# Antibody substitutions against an alphaproteobacterial zinc-finger protein

Target, a zinc-finger domain-containing protein: MAGHPIPHFSNDAGHSTITVGVKEFMCVGANPPHDHPHVYLDMGDEPEIVCGYCSTLYRYDAALRADETRPEGCLFAAAA

Starting antibody Fv: VH: EVKLEESGGGLVQPGGSMKLSCAASGFPHKSYMIDWVRQSPEKGLEWVAEIIKRKKGDAIHYAESVKGRFTVSRDDSKSSVYLQMNSLRAEDTGIYYCSGEDSYYWGQGTLVTVSA VL: QVVLTQSPGIMSASPGEKVTITCSASSSVYEMYWFQQKPGTSPKLWIYSASILKSGVPARFRGSGSGTSYSLTISRMEAEDAATYYCQQDDYDSATFGGGTKLEIK

Predicted starting complex, target first:
């Protein structure tokens, strides 16, 4: 509720793994209306985490910017 | 499935103290965000506090109206988040909800009445 | 502290009527949420990120806006839409709600 700006990622394409440039973020799952509850994920010192709702494996790569993903296009953006 | 249940409300005199509990289960991860929100006929919905359980240490935020009087804590062994309310005032009267998963889940609420 | 002003405070609409509820912010906000609440129940998340309907919300609802001006629109009022609607914004370390709009069916 009180939070700011932490990246949100989606896996609408169904990738088994998404590489991201941050260790704290929100997973939305598929794009609306099929999204799961937006869940806060925190890798801590680990290089990866699996979302408990959608099973997406997120891996950290420090070379990526906070808004980058690999595969590309998994940054969740609110519709204009 | 996430399940939230508030408890601990009741009648208390101005200047008194009360501790609310939010029993929180079914989160798929050890990290989470939980908010306290209250509601009264006079003010409608009012955000009170947030706890973010982080591996690097909890982040806790309070509404200006409750800073210094209310304290959020948690006990993982009981799957619970708490709201300790001190120096209660009549304007603290309302239904207190806990909310989780970015407002996807809400408990049923617990009534707090601050009255002489 | 961001203040949200909802308008109108109370309104009535006939079945099939278009309804627009507004939420004005005292400064630009990062995230805008809408909640629906019926008497005796907890609030329900209805719209998030200003324009995205939560799963299960009827398609007749629409959220729009940016910056300081936001709205919730019902294209065709139905009896079940009678409720109180709240907007809510996020800031860095705080959140605030609007005062609510009570929507009644005529």
């Amino acid at each position: 509720m009180a939070g700011h700006p932490i990246p949100h990622f989606s896996n609408d394409a169904g990738h088994s793994t998404i590489t991201v440039g941050v260790k704290e973020f929100m997973c939305v799952g598929a794009n609306p209306p099929h999204d799961h509850p937006h869940v806060y994920l925190d890798m801590g010192d680990e290089p990866e985490i699996v979302c408990g709702y959608c099973s997406t494996l997120y891996r950290y790569d420090a070379a990526l910017r906070a808004d980058e993903t690999r595969p590309e296009g998994c940054l969740f953006a609110a519709a204009a | 499935e996430v399940k939230l249940e508030e408890s601990g409300g009741g009648l208390v005199q101005p200047g008194g103290s009360m501790k609310l509990s939010c029993a929180a289960s079914g989160f798929p991860h050890k990290s989470y965000m939980i908010d306290w929100v209250r509601q009264s006929p006079e003010k409608g919905l009012e955000w009170v506090a947030e706890i973010i359980k982080r591996k690097k240490g909890d982040a806790i935020h309070y509404a200006e109206s409750v800073k210094g009087r209310f304290t959020v804590s948690r006990d993982d062994s009981k799957s619970s988040v708490y709201l300790q309310m001190n120096s209660l005032r009549a304007e603290d009267t309302g239904i207190y909800y806990c909310s989780g998963e970015d407002s996807y889940y809400w408990g049923q609420g617990t009534l707090v009445t601050v009255s002489a | 502290q961001v203040v949200l002003t909802q308008s109108p405070g109370i309104m009535s609409a006939s079945p099939g009527e278009k309804v627009t509820i507004t939420c004005s912010a005292s400064s630009s906000v990062y995230e805008m949420y809408w909640f629906q609440q019926k008497p005796g129940t907890s609030p329900k998340l209805w719209i998030y990120s200003a324009s995205i309907l939560k799963s299960g919300v009827p398609a007749r609802f629409r959220g729009s806006g940016s910056g300081t001006s936001y709205s919730l629109t019902i294209s065709r009022m139905e009896a079940e839409d009678a409720a109180t609607y709240y907007c809510q914004q996020d800031d860095y370390d705080s959140a605030t709600f609007g005062g609510g709009t009570k929507l009644e069916i005529k």

The prefixes H: and L: mark the antibody's heavy and light chains, target residues have none, and numbering is sequential along each chain. Structures and outcomes are computed, so real binding may differ.

The target's Met1 sits between the two chains. Heavy-chain loops meet Glu24, the strand around Tyr40 and the turn at Gly52, while both chains approach the Pro32–His38 loop. Each candidate derives from the incumbent, the best design so far, and is compared with it.

## L:Ser55 to Asn

This CDR-L2 serine hydrogen-bonds to the Pro33 backbone. The candidate scores about level and is set aside. Asparagine only grazes Pro33, suggesting the bond matters little.

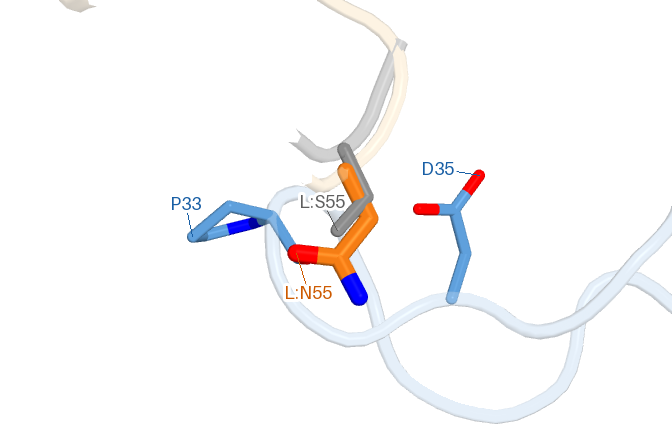
L:Ser55 to Asn near Pro33 and Asp35, with the old side chain gray, the new orange and target residues blue. The close-ups each come from a single predicted structure, whose polar contacts are dashed; the description keeps to bonds found in a majority of the models.

## L:Tyr30 to Trp and L:Tyr92 to Trp

These tyrosines, in CDR-L1 and CDR-L3, rest against Pro5 and His4 respectively. Predicted affinity hardly moves. L:Trp92 takes over Pro5 while L:Trp30 brushes Ala79, so the larger rings seem merely to redistribute contact.

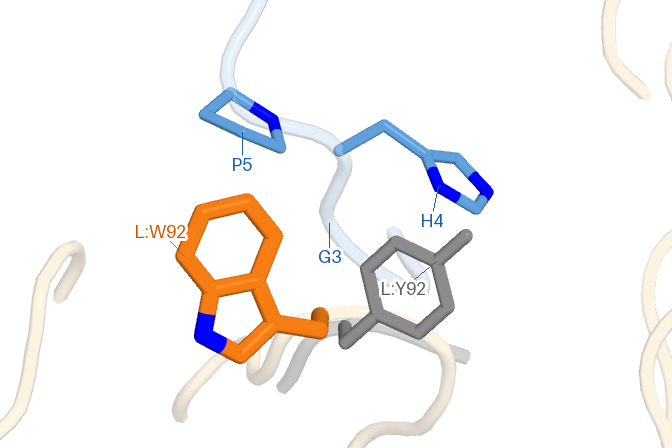
L:Tyr92 to Trp beside Gly3, His4 and Pro5.

## H:Lys55 to Arg

This CDR-H2 lysine hydrogen-bonds with Asp42 and lies against Gly44. The candidate ties with the incumbent. Arginine keeps the charge, the packing and the bond from its own main chain, which may be enough.

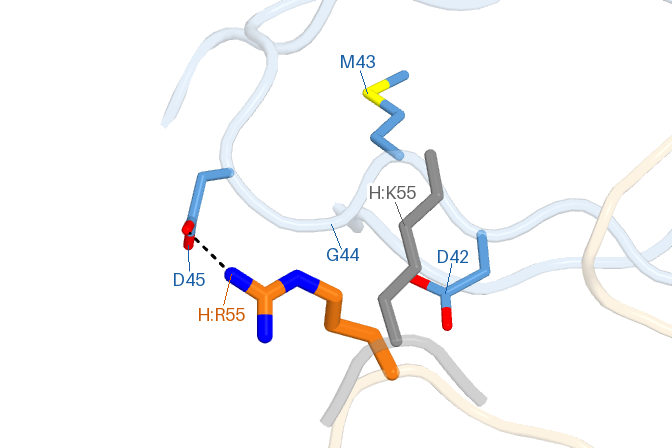
H:Lys55 to Arg alongside Asp42 to Asp45.

## L:Ser55 to Ala

Alanine removes the hydroxyl that bonds to Pro33. Predicted affinity is essentially unchanged. The methyl group only skims Pro33 and Asp35, again suggesting a dispensable bond.

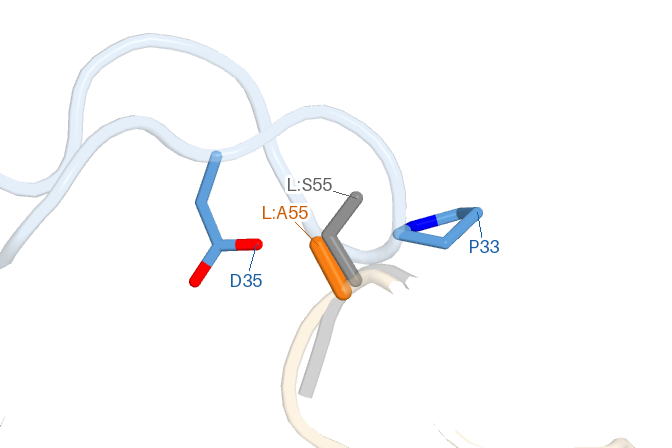
L:Ser55 to Ala near Pro33 and Asp35.

## H:Arg54 to Phe and L:Ser55 to Ala

The CDR-H2 arginine forms a salt bridge with Glu24 and leans on Tyr40, while the serine bonds to Pro33. The candidate scores far below the incumbent and has no reliably modelled position. Since L:Ala55 alone is tolerated, the likely cause is H:Phe54, which cannot pair with Glu24's charge.

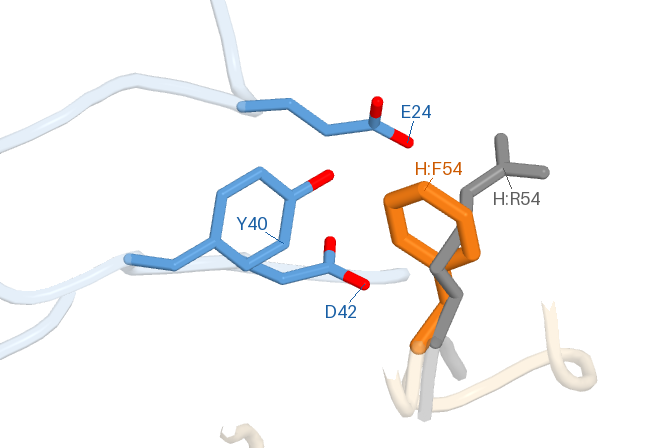
H:Arg54 to Phe with Glu24, Tyr40 and Asp42.

## H:His29 to Lys and L:Ser49 to Lys

The CDR-H1 histidine nestles against Leu41 and Cys51 and bonds to the Gly52 backbone; the CDR-L2 serine touches Ala78. Predicted affinity decreases sharply, and the complex becomes uncertain. A flexible cation may suit the histidine's largely nonpolar niche poorly, though either lysine could be responsible.

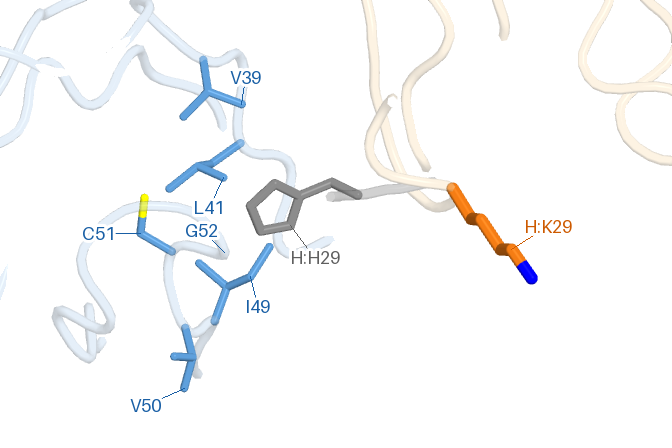
H:His29 to Lys, laid onto the earlier pose, near Leu41, Cys51 and Gly52.

## H:Lys30 to Asp

This CDR-H1 lysine has no lasting contact with the target. The candidate scores above the incumbent and replaces it. Aspartate makes no lasting contact either, but H:Asp102 and L:Gln88 gain bonds to the Met1 backbone, while L:Tyr30 and L:Tyr92 lose their packing. The benefit appears indirect, and local contacts do not explain it.

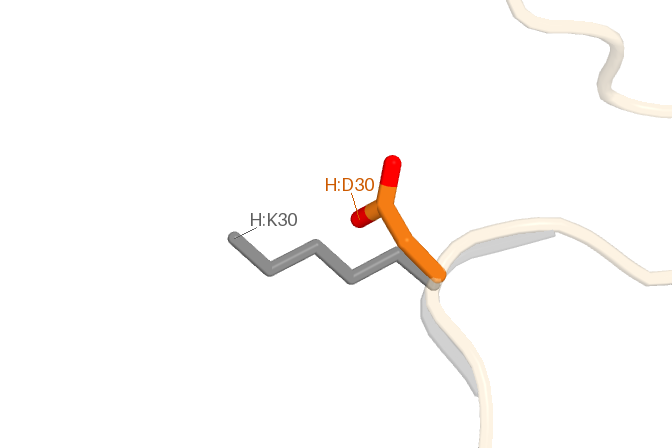
H:Lys30 to Asp, with no target residue close enough to draw.

## L:Ser94 to Asp

In CDR-L3, this serine lightly touches Ala2 and Gly3. The two designs score alike, and the incumbent stays. Aspartate only brushes Ala2, apparently finding no partner for its charge.

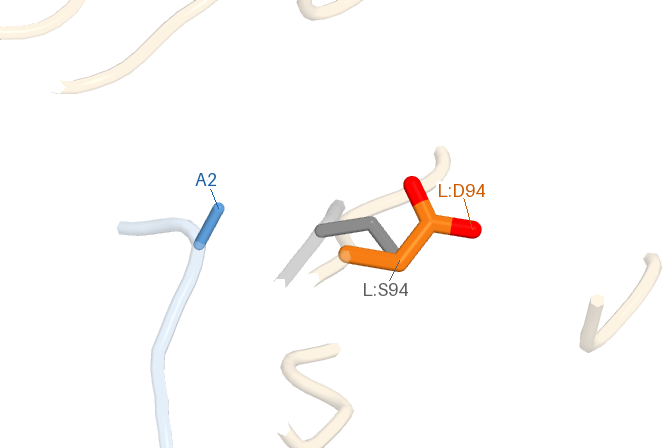
L:Ser94 to Asp near Ala2.

## H:Glu50 to Tyr and H:Ile52 to Glu

In CDR-H2, the glutamate bonds to the Ala2 backbone and the isoleucine lies against Tyr40. Predicted affinity decreases steeply, leaving no dependable binding geometry. Tyrosine may crowd the target's N-terminus, or glutamate may spoil a hydrophobic contact.

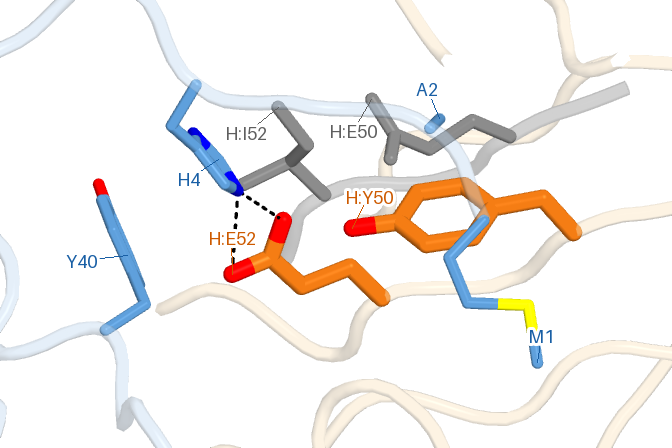
H:Glu50 to Tyr and H:Ile52 to Glu with Met1, Ala2, His4 and Tyr40.

## L:Ser49 to Met

This serine sits against Ala78. The candidate scores much like the incumbent and is not kept. Methionine reaches His8 and Ala77, but CDR-H3 loses side-chain bonds to Tyr53 and Asp35, possibly cancelling any gain.

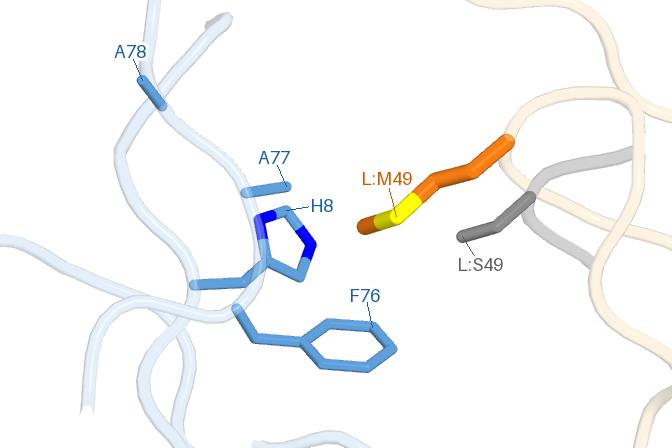
L:Ser49 to Met near His8 and Phe76 to Ala78.

## H:Ser99 to Tyr, H:Tyr104 to Arg, H:Tyr105 to Lys and L:Tyr48 to Ile

H:Ser99 grazes Met1. The tyrosines collectively cover His36 to His38, with H:Tyr104 and L:Tyr48 bonding to Asp35. This candidate falls far below the incumbent, its placement unresolved. Stripping the rings from this loop or crowding Met1 could each account for the loss.

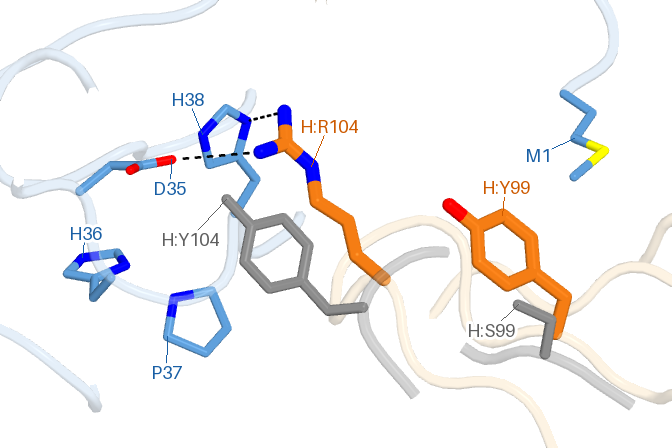
H:Tyr104 to Arg and H:Ser99 to Tyr with Met1 and Asp35 to His38.

## H:Ser31 to Gly, L:Tyr30 to Met, L:Ile52 to Glu and L:Ala95 to Thr

H:Ser31 touches Tyr40, and L:Tyr30 skims His4, Ile6 and His8. L:Ile52 meets Pro32 and Phe76, while L:Ala95 adjoins Met1 and Ala2. Predicted affinity decreases. L:Glu52 loses Phe76, the other new residues make only faint contact, and Met1 slips from H:Asp35, H:Val37 and H:Trp47. Poorer nonpolar packing is a plausible shared cause.

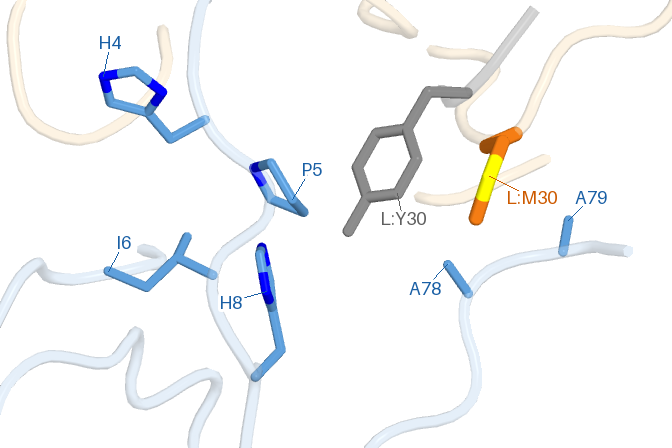
L:Tyr30 to Met among His4, Pro5, Ile6, His8, Ala78 and Ala79.

## H:Pro28 to Ile and H:Tyr104 to Phe

The CDR-H1 proline lies against Gly52 and Tyr53. The CDR-H3 tyrosine bonds to Asp35 and the His36 backbone and covers Pro37 and His38. The candidate scores on a par with the incumbent, which stands. Isoleucine keeps proline's partners, and phenylalanine holds Pro37 and His38 without the bonds, suggesting that the ring matters more than the hydroxyl.

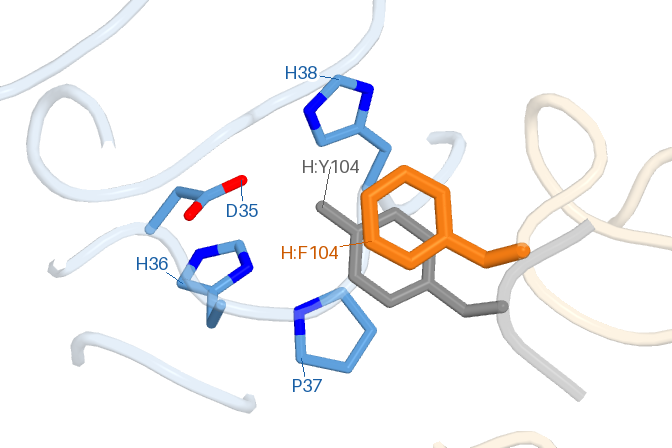
H:Tyr104 to Phe against Asp35 to His38.

## H:Ser99 to Arg and H:Tyr104 to Arg

These CDR-H3 residues respectively brush Met1 and span Asp35 to His38. The result scores below the incumbent. H:Arg104 bonds to His8 and His38 but abandons Pro37. H:Arg99 scarcely reaches Met1, which loses H:Val37 and H:Trp47. The new polar contacts apparently fail to repay the lost packing.

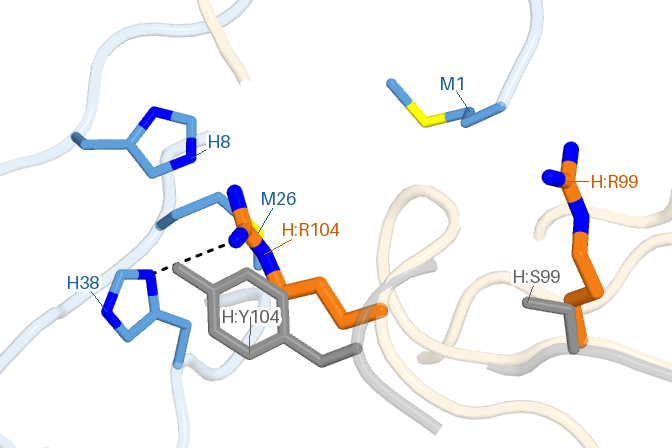
H:Tyr104 to Arg and H:Ser99 to Arg, with the old binder laid onto the new pose, near Met1, His8, Met26 and His38.

## H:Met33 to Phe and H:Tyr104 to Phe

The CDR-H1 methionine touches His4, Met26 and Tyr40, and the tyrosine lines Asp35 to His38. Predicted affinity increases, and both substitutions are carried forward. H:Phe33 trades Met26 for Ile6, perhaps bracing the N-terminal segment against Tyr40, while H:Phe104 retains Pro37 and His38. The earlier tie with H:Phe104 points toward H:Phe33, but neither is tested alone.

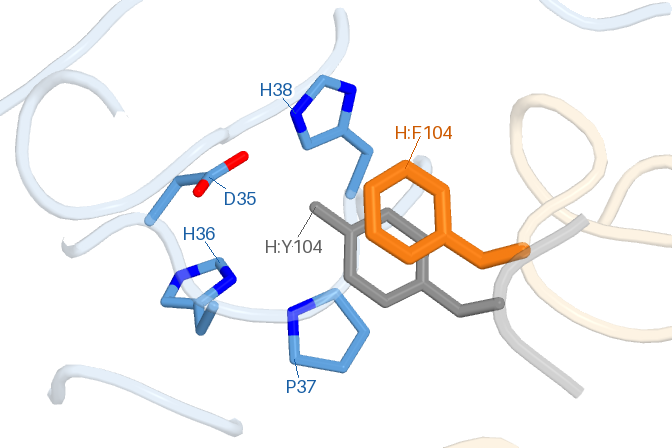
H:Tyr104 to Phe beside Asp35 to His38.

## L:Tyr30 to Phe, L:Glu31 to Ser, L:Tyr48 to Leu and L:Tyr92 to Ser

L:Tyr30 now rests on Ala78 and Ala80, L:Glu31 grazes Ala77, and L:Tyr92 skims Pro5. The framework's L:Tyr48 contacts Pro32, His38 and Phe76 and bonds to Asp35. The candidate scores far above the incumbent and succeeds it.

L:Phe30 and L:Ser92 both settle against Pro5, while L:Ser31 and L:Leu48 only brush Gly3 and His38 respectively. L:Ser55 bonds to Asp35, H:Asp35 gains a bond to the Met1 backbone, and L:Asp90 meets His4. Smaller side chains may let the N-terminal segment seat better, though their individual contributions are unknown.

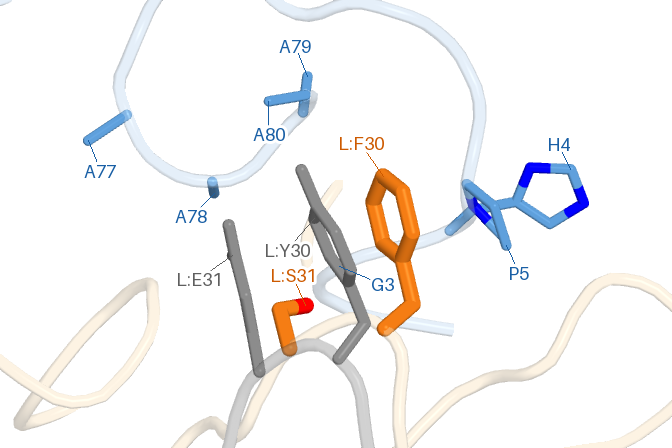
L:Tyr30 to Phe and L:Glu31 to Ser with Gly3 to Pro5 and Ala77 to Ala80.

## What the target favors

The best design carries H:Asp30, H:Phe33, H:Phe104, L:Phe30, L:Ser31, L:Leu48 and L:Ser92. It scores far above the start, with a confidently modelled interface.

Its sequence: VH: EVKLEESGGGLVQPGGSMKLSCAASGFPHDSYFIDWVRQSPEKGLEWVAEIIKRKKGDAIHYAESVKGRFTVSRDDSKSSVYLQMNSLRAEDTGIYYCSGEDSFYWGQGTLVTVSA VL: QVVLTQSPGIMSASPGEKVTITCSASSSVFSMYWFQQKPGTSPKLWILSASILKSGVPARFRGSGSGTSYSLTISRMEAEDAATYYCQQDDSDSATFGGGTKLEIK

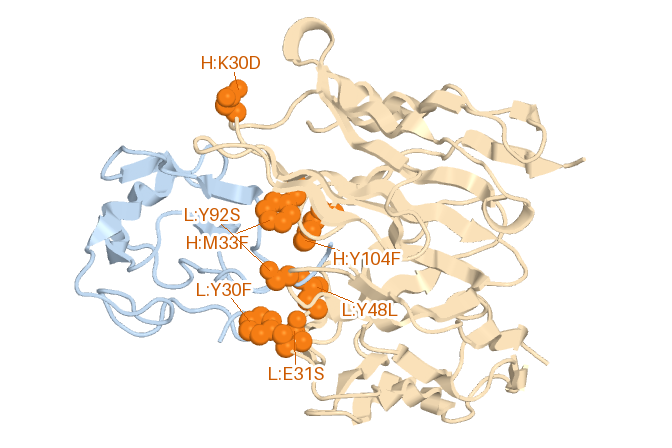
The final complex, with the target pale blue, the binder pale orange and substituted side chains as orange spheres.

The predictions favor enclosing Met1 with nonpolar H:Val37, H:Trp47, H:Trp106, L:Ala95 and L:Phe97, while acidic H:Asp35, H:Glu50 and L:Asp90 bond to its backbone. Around Tyr40, they favor hydrophobic H:Phe33 and H:Ile52, with H:Arg54 pairing with Glu24 and H:His29 beside Leu41 and Cys51. Pro37 appears to suit aromatic rings at H:104 and H:105. Aspartate is preferred to lysine at H:30, and the smaller light-chain residues are favored as a set.

Added bulk at L:49 or at L:30 and L:92 brings no predicted gain. The changes to avoid, on evidence from combined substitutions, are removing the charge at H:54, enlarging H:99 beside Met1, and putting charged side chains where rings or aliphatic groups meet nonpolar target surface.